Q: Which surface of the target does this antibody Fv cover? The target is a DUF5348 domain-containing protein from Paenibacillus.

Target sequence: MKSQIQVELEKLLPQIKRVTNMIKDAEEDWPAHFDRTNPDDLYLRIMFYQIQGKLDDVRRAIRSMVAPVLKEGVLFKRQNGRYELQDGTYFTSGESIEYLLEEPGEDSRWVSSRIEHNGEDYYLFGRMELPLQGLRVRIKDIPLWD

Starting antibody: VH: QVQLQESGPGLVKPSETLSLTCTVSGFSVFDFDSHWVRQAPGKGLEWLGVIEDTGETEYNTPFTSRLTISVDTSKNQFSLKLSSVTAADTAVYYCARLHYGVLAHWGQGTLVTVSS VL: EIVLTQSPDFQSVTPKEKVTITCRASQSVNDLLHWYQQKPDQSPKLLIKHATELASGIPSRFSGSGSGTDFTLTINSLEAEDAATYYCQQSGSTPWTFGQGTKLEIK

This is the structural model for those sequences.
């Protein structure tokens, strides 16, 4: 079942990209495609833009979920304030990371996140309280351009 | 689609300031360490410096008095200024971005010639 | 400053042969050594990261080995398109430095 779901989600990627490109093309020359004196046309233009954003989020999530793991390790903080894996791989703000979340009384799970910096230290987006030192993490092979 | 693009004058007079801009597309310039590297004609690669995602800078030793790297977040750009240039500063200048601590993404480079 | 010394400076090679390029660091950089390929009038292209890890999209005939001060880039079964200049680069200490380069030509 889980493998079937993954396959079906991956099949959506070309369709999502096609539709989001259609919306981008229409927005690029929007006066040719939308009548500015028609409130329904302006409503569609806004809704297409909002839906495009949501579709892009879905596409990124699917790509992240199915991407192969490149490497896995435990973070340690260097003297320069950066967090690294044993092989010297280190993280800067905005870079994707997955971490193993272990909480008392709950099953351990991998969580998709990103590294950010608050001016004093790096942190996981949405979980500033989680220490990075000693955290088990992994990096996935996700193309930056698509 | 190009992620990094260098721009600026191709000719600079001796003793003046070389000024280059790297335009970042698709990502916030704030999210990456931004590096400059140069290559004199027929020579090897030389690391110039970095402006980190924190805003801190570090410059290669020969350039500490002449080099400034800065960020303009409103234009999603980072810049290089090299003062008091000589013919020895003639080179192709590259901007580059880290990917997990490695210079994985490079601009196409721009030749700057220092000549009267 | 960490000096990276490559060997050889230049090599003329026959297609399908094995090519070995070395990089020696003046002090340990652990695994923080990377290899780049540069063709004329092009930007450097990342080949190997962290001494041994093949970069995305790079053919498997390329491999890297070593740690500490002595590193090797190997091309198994050289192809004509591999004619280029190769650079090692360390990120273990600032300033970051490059080797002087190794130019490969096809016989």
């Amino acid at each position: 079942m889980k493998s079937q779901i993954q396959v079906e989600l991956e099949k959506l990627l070309p369709q999502i990209k096609r539709v989001t490109n259609m919306i981008k093309d229409a927005e690029e020359d929007w006066p040719a495609h939308f009548d500015r004196t028609n409130p329904d046309d302006l409503y569609l233009r806004i809704m297409f833009y909002q839906i495009q954003g949501k579709l892009d989020d879905v596409r990124r999530a699917i790509r992240s979920m199915v991407a192969p793991v490149l490497k896995e390790g435990v973070l340690f903080k260097r003297q320069n304030g950066r967090y690294e894996l044993q092989d010297g791989t280190y993280f800067t703000s905005g870079e994707s990371i997955e971490y193993l979340l272990e909480e008392p009384g709950e099953d351990s799970r991998w969580v998709s996140s990103r590294i950010e910096h608050n001016g004093e230290d790096y942190y996981l987006f949405g979980r500033m309280e989680l220490p990075l030192q000693g955290l088990r993490v992994r990096i996935k092979d996700i193309p930056l351009w698509d | 689609q190009v992620q990094l693009q260098e721009s600026g004058p191709g000719l600079v007079k001796p003793s003046e300031t070389l000024s280059l801009t790297c335009t970042v597309s698709g990502f916030s310039v704030f999210d990456f360490d931004s590096h400059w590297v140069r290559q004199a004609p027929g020579k090897g690669l030389e690391w110039l410096g970095v402006i980190e995602d924190t805003g801190e800078t570090e410059y290669n030793t020969p350039f500490t008095s002449r080099l400034t790297i800065s960020v303009d977040t409103s234009k999603n750009q980072f810049s290089l200024k090299l003062s008091s240039v000589t013919a020895a500063d003639t080179a192709v200048y590259y901007c580059a971005r880290l990917h997990y601590g490695v210079l994985a993404h490079w601009g196409q480079g721009t030749l700057v010639t220092v000549s009267s | 400053e960490i000096v990276l010394t490559q060997s050889p400076d230049f090599q003329s090679v026959t297609p399908k042969e094995k090519v070995t390029i070395t990089c020696r660091a003046s002090q340990s950089v652990n695994d923080l050594l990377h290899w780049y390929q540069q063709k004329p009038d092009q930007s450097p292209k990342l080949l190997i990261k962290h001494a041994t890890e093949l970069a995305s999209g790079i053919p498997s005939r390329f491999s890297g080995s070593g740690s500490g001060t002595d590193f090797t880039l190997t091309i198994n079964s050289l192809e004509a398109e591999d004619a280029a200049t190769y650079y090692c680069q360390q990120s273990g200490s600032t300033p970051w430095t490059f080797g002087q380069g190794t130019k490969l030509e096809i016989k």

A: It covers a patch of strands and loops that mixes charged, polar and hydrophobic side chains. At the start, heavy-chain D33, E52 and D53 form salt bridges with target R82, heavy-chain CDR3 reaches target Y90, E95 and L144, and the light chain lies by target K71, G88 and T89. Numbering runs sequentially along each chain, without an antibody scheme. All structures here are computed, and every effect comes from comparing predicted interfaces rather than from measurement.

Q: What does heavy-chain D31->Y do?

A: Predicted affinity decreases. In the parent, meaning the best design so far, this CDR1 aspartate rests against target S93 and G94, near the like charge of E116. Tyrosine removes the charge but adds a large ring, which may fit poorly. The mutant cannot be placed reliably on the target, so that remains a guess, and the parent stays.

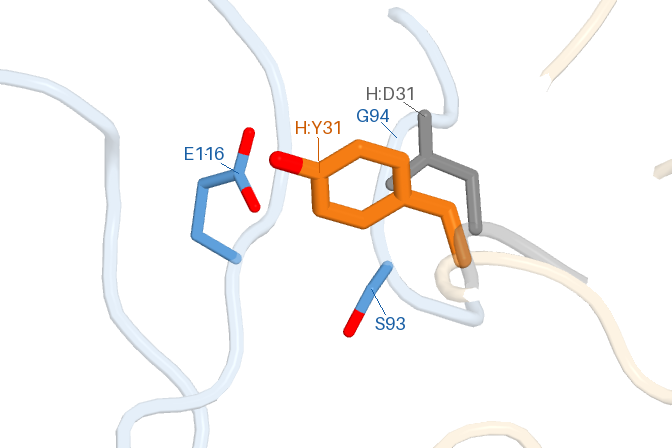
Heavy-chain D31->Y is shown with target S93, G94 and E116, with the old side chain gray, the new one orange and the target residues blue. Here and below, any dashes link polar atoms that lie close in one sampled model; the text follows the consensus of the predictions, so the two can differ.

Q: And light-chain H50->S?

A: This also lowers predicted affinity and is dropped. The CDR2 histidine touches target T89 and hydrogen bonds to it. Serine may be too short to do the same, though the mutant's position is too uncertain to tell.

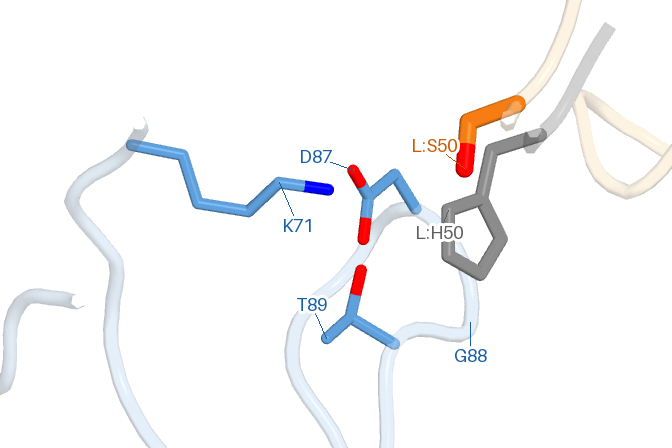
Light-chain H50->S appears beside target K71, D87, G88 and T89.

Q: How does heavy-chain D31->T + T54->V fare?

A: Predicted affinity decreases, so neither is kept. In the parent, heavy-chain D31 meets target S93 and G94, while heavy-chain T54 in CDR2 meets target H117. The replacements remove a charge and a hydroxyl respectively, but no dependable complex emerges to explain the decrease, and neither can be blamed alone.

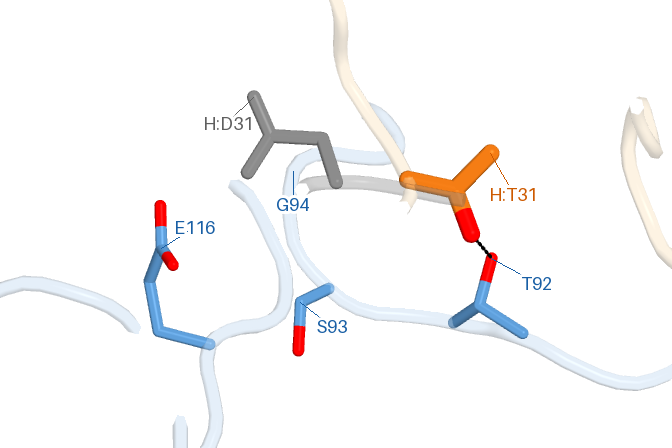
Heavy-chain D31->T is drawn with target T92, S93, G94 and E116.

Q: What about heavy-chain G101->N + light-chain E53->T?

A: Predicted affinity increases sharply, and this mutant becomes the parent. The CDR3 glycine only grazes target Y90, whereas asparagine lies against T89 and Y90 and hydrogen bonds to the Y90 backbone. Light-chain position 53, in CDR2, trades a salt bridge with target K71 for contact with L70.

Elsewhere, light-chain N30 gains a hydrogen bond to the target D87 backbone, while heavy-chain F27 leaves target L144. Filling the space beside the glycine plausibly helps, but the gain belongs to the pair.

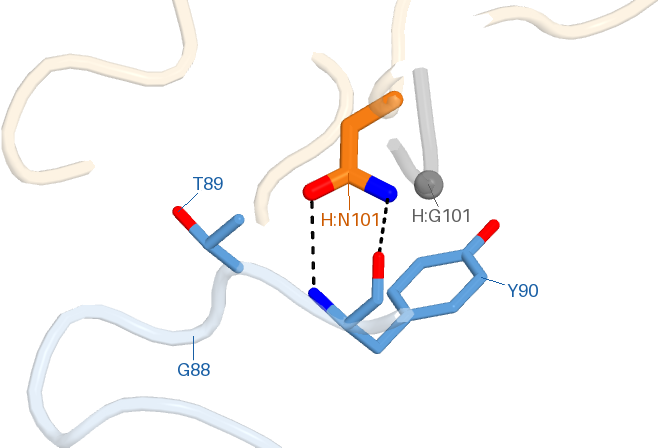
Heavy-chain G101->N is shown by target G88, T89 and Y90.

Q: What follows from heavy-chain F32->H + light-chain L32->Y?

A: A large decrease in predicted affinity, so the parent stands. Both sit in CDR1 loops. The phenylalanine covers target G94 and E95 and shares a backbone hydrogen bond with S93, and the leucine rests on target G88. Tyrosine might crowd that glycine, but without a trustworthy model of the mutant complex the cause is unresolved.

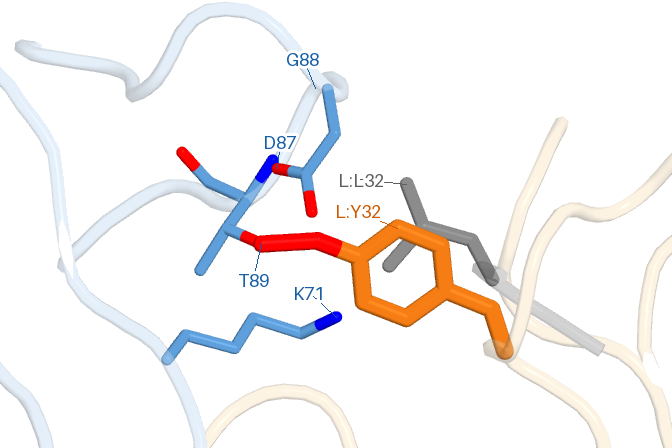
Light-chain L32->Y appears with target K71, D87, G88 and T89.

Q: And heavy-chain F32->Y on its own?

A: Predicted affinity is essentially unchanged. Tyrosine preserves the phenylalanine's contacts, adds a hydrogen bond to the target G94 backbone and reaches L144. The cost of taking its hydroxyl out of water may offset those additions. It is not carried forward.

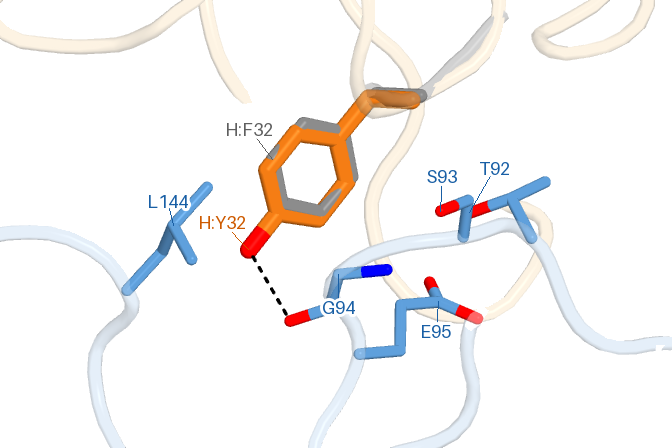
Heavy-chain F32->Y is drawn among target S93, G94, E95 and L144.

Q: What happens with light-chain D31->Y?

A: Predicted affinity decreases, and the aspartate stays. This CDR1 residue forms a salt bridge with target K71, although it is also near the acidic D87. Tyrosine loses the bridge and only brushes D87, while light-chain H50 and S56 lose touch with target L70 and P143. The attraction to the lysine seems to outweigh the nearby repulsion.

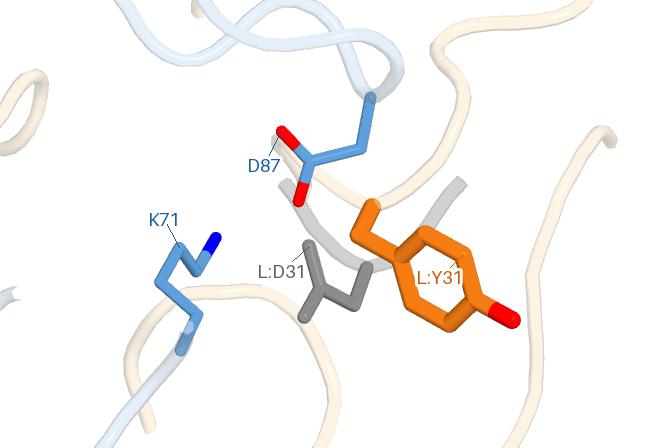
Light-chain D31->Y is shown with target K71 and D87.

Q: How about heavy-chain H99->Y + Y100->F?

A: Predicted affinity holds about level, leaving the parent in place. In CDR3, tyrosine at 99 retains the histidine's contact with target L144 and adds E95. Phenylalanine at 100 still lies against target E95 and I139, keeps its backbone hydrogen bond to E95 and reaches F91, but has no hydroxyl for the S96 backbone. That bond may be dispensable, or the new contacts may compensate.

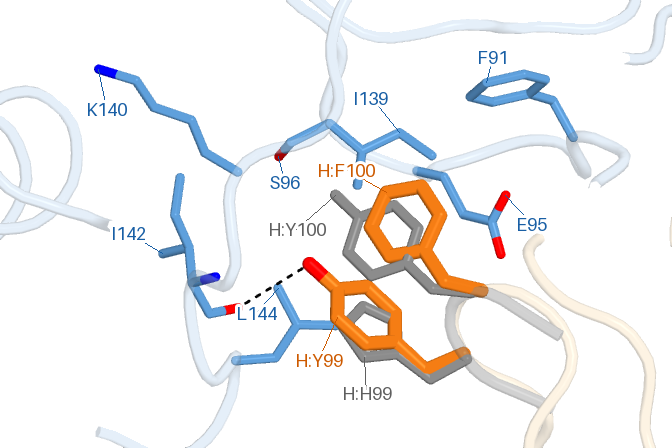
Heavy-chain H99->Y + Y100->F appears with target F91, E95, S96, I139 and L144.

Q: And heavy-chain L98->F + N101->F?

A: There is no clear change in predicted affinity, and neither is adopted. The ring at CDR3 position 98 keeps the leucine's contact with target Y90 and adds T92. The ring at 101 gives up the asparagine's bond to the target Y90 backbone and reaches F91, E95 and I139. Heavy-chain Y100 meanwhile loses its bond to target S96 and meets I142 and L144. The loop appears to exchange one set of contacts for a comparable one.

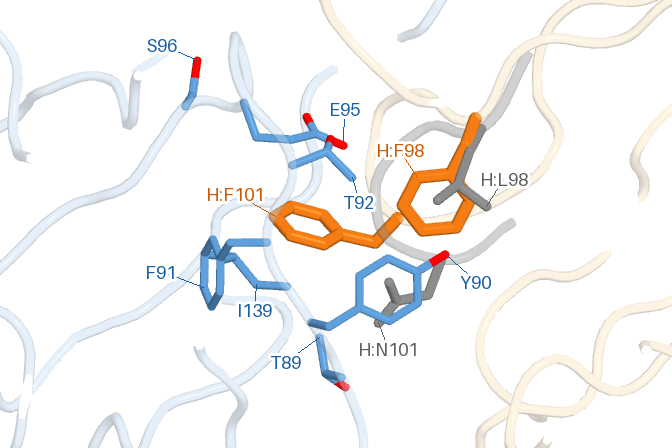
Heavy-chain L98->F + N101->F is drawn with target T89, Y90, F91, T92, E95 and I139.

Q: What does heavy-chain L98->W + Y100->N give?

A: Lower predicted affinity, so the parent is retained. Tryptophan touches target Y90 as leucine does and adds a hydrogen bond to it. Asparagine at 100, however, scarcely reaches the target, losing the tyrosine's contact with I139 and its bonds to E95 and S96. Losing that ring is a plausible cause, though the tryptophan's bulk could contribute.

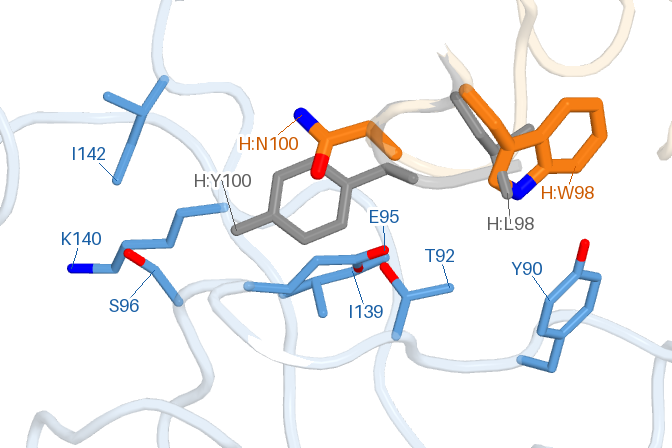
Heavy-chain L98->W + Y100->N is shown near target Y90, E95, S96, I139 and I142.

Q: What about light-chain D31->W + L32->R?

A: Predicted affinity decreases steeply, and both are discarded. The pair removes the aspartate that bridges to target K71 and the leucine beside target G88. Extra bulk and a positive charge near that lysine could be unfavorable, but the mutant's placement is too doubtful to confirm it.

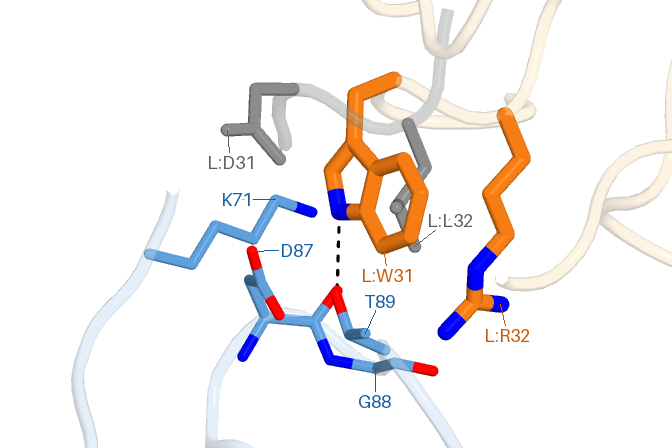
Light-chain D31->W + L32->R appears beside target K71, D87, G88 and T89.

Q: How does heavy-chain D31->L compare?

A: Its predicted affinity is about that of the parent, which stays. Leucine keeps the contacts with target S93 and G94 and removes the like charge near E116, and light-chain W96 gains contact with target Y90. The acid thus seems unnecessary here, which suggests that the earlier tyrosine's difficulty is shape, although its parent differs.

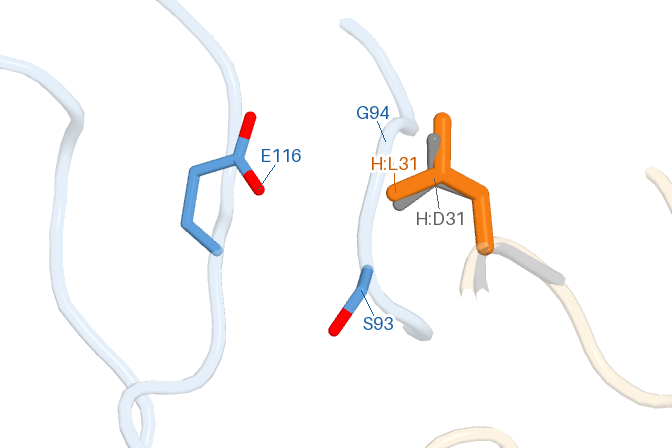
Heavy-chain D31->L is drawn with target S93, G94 and E116.

Q: And heavy-chain F32->G?

A: Predicted affinity increases, making this the new parent. Glycine gives up the ring's contacts with target G94 and E95, but keeps the backbone pairing with S93 and gains further hydrogen bonding to that serine. Heavy-chain H99 now bonds to the backbone of target I142 and L144 and touches P143. Removing the ring probably lets both loops settle more closely, which neither phenylalanine nor tyrosine would allow.

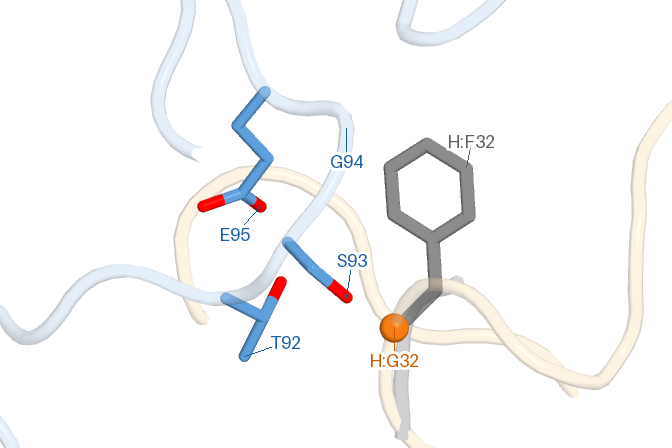
Heavy-chain F32->G is shown by target T92, S93, G94 and E95.

Q: What is the effect of heavy-chain E52->D + H99->R?

A: Predicted affinity decreases, so neither is retained. The shorter CDR2 acid still forms a salt bridge with target R82 but no longer lies against it. Arginine at 99 bonds to the target G94 backbone, abandoning the histidine's contacts with target I142, P143 and L144. Heavy-chain G32 also loses its added bond to target S93. Either replacement could be responsible.

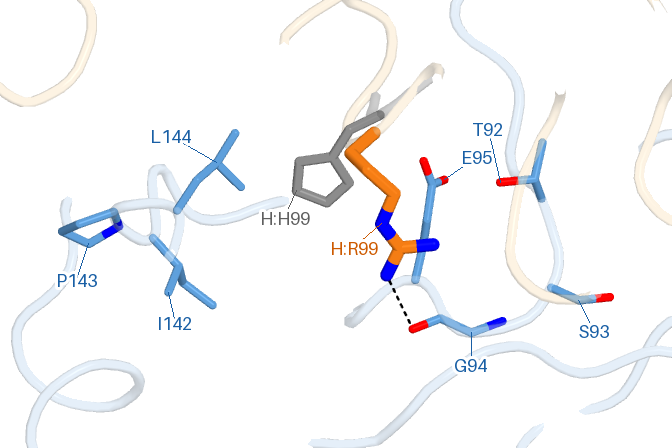
Heavy-chain H99->R appears with target S93, G94, I142, P143 and L144.

Q: What does heavy-chain N101->S do?

A: It leaves predicted affinity much the same, and asparagine remains. Serine has less contact with target Y90 but still touches T89 and bonds to the Y90 backbone, while heavy-chain H99 gains a bond to target E95. A small polar side chain seems sufficient here.

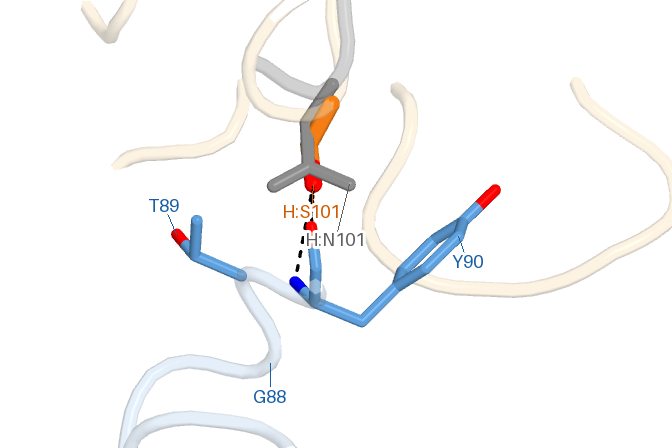
Heavy-chain N101->S is drawn beside target G88, T89 and Y90.

Q: And heavy-chain D31->N?

A: Predicted affinity hardly moves, so the parent continues. Its aspartate now hydrogen bonds to target S93, still close to E116. Asparagine touches target S93 and G94 with neither that bond nor the repulsion. These effects may cancel, or both may be small.

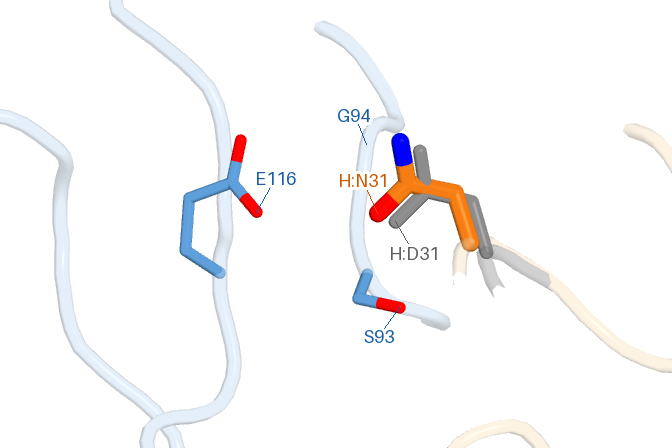
Heavy-chain D31->N is shown with target S93, G94 and E116.

Q: How about heavy-chain L98->I + H105->P?

A: Predicted affinity increases, and both are carried forward. Their own contacts do not explain it: isoleucine only skims target Y90, which leucine rests against, and proline meets target W145 as histidine does. Elsewhere, heavy-chain H99 gains a hydrogen bond to target E95 and heavy-chain F27 returns to target L144, though heavy-chain D53 leaves target T92. Isoleucine and proline both restrict the backbone, so together they may favor a better-fitting CDR3 shape.

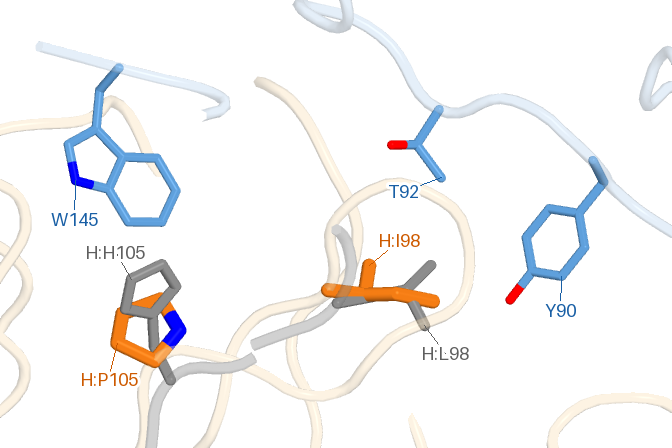
Heavy-chain L98->I + H105->P appears with target Y90, T92 and W145.

Q: Which design ranks highest overall?

A: The one carrying heavy-chain F32->G + L98->I + G101->N + H105->P + light-chain E53->T. Its predicted affinity is far above the starting antibody's, and its interface is modelled with confidence.

Final antibody: VH: QVQLQESGPGLVKPSETLSLTCTVSGFSVFDGDSHWVRQAPGKGLEWLGVIEDTGETEYNTPFTSRLTISVDTSKNQFSLKLSSVTAADTAVYYCARIHYNVLAPWGQGTLVTVSS VL: EIVLTQSPDFQSVTPKEKVTITCRASQSVNDLLHWYQQKPDQSPKLLIKHATTLASGIPSRFSGSGSGTDFTLTINSLEAEDAATYYCQQSGSTPWTFGQGTKLEIK

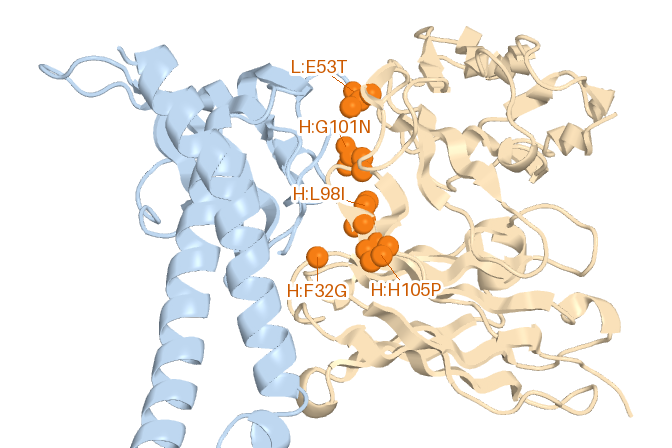
The whole final complex shows the target in pale blue, the binder in pale orange and the side chains that differ from the start as orange spheres.

Q: What does this target want from a binder?

A: The predictions favor acids facing its basic residues: heavy-chain D33, E52 and D53 around target R82, and light-chain D31 at target K71. They also favor hydrogen bonds to its exposed backbone, from glycine at heavy-chain 32 to target S93, histidine at heavy-chain 99 to target I142 and L144, and asparagine or serine at heavy-chain 101 to target Y90.

An aromatic ring at heavy-chain 100 appears to suit target E95 and I139. Heavy-chain I98 and P105 are favored as a pair, as is light-chain T53 with heavy-chain N101. Heavy-chain 31 is more permissive, accepting aspartate, leucine or asparagine.

The predictions argue against tyrosine at position 31 of either chain and serine at light-chain 50. From paired replacements only, they also discourage tyrosine or arginine at light-chain 32, arginine at heavy-chain 99 and loss of the ring at heavy-chain 100. Overall, they favor a close fit to the target's backbone over added bulk.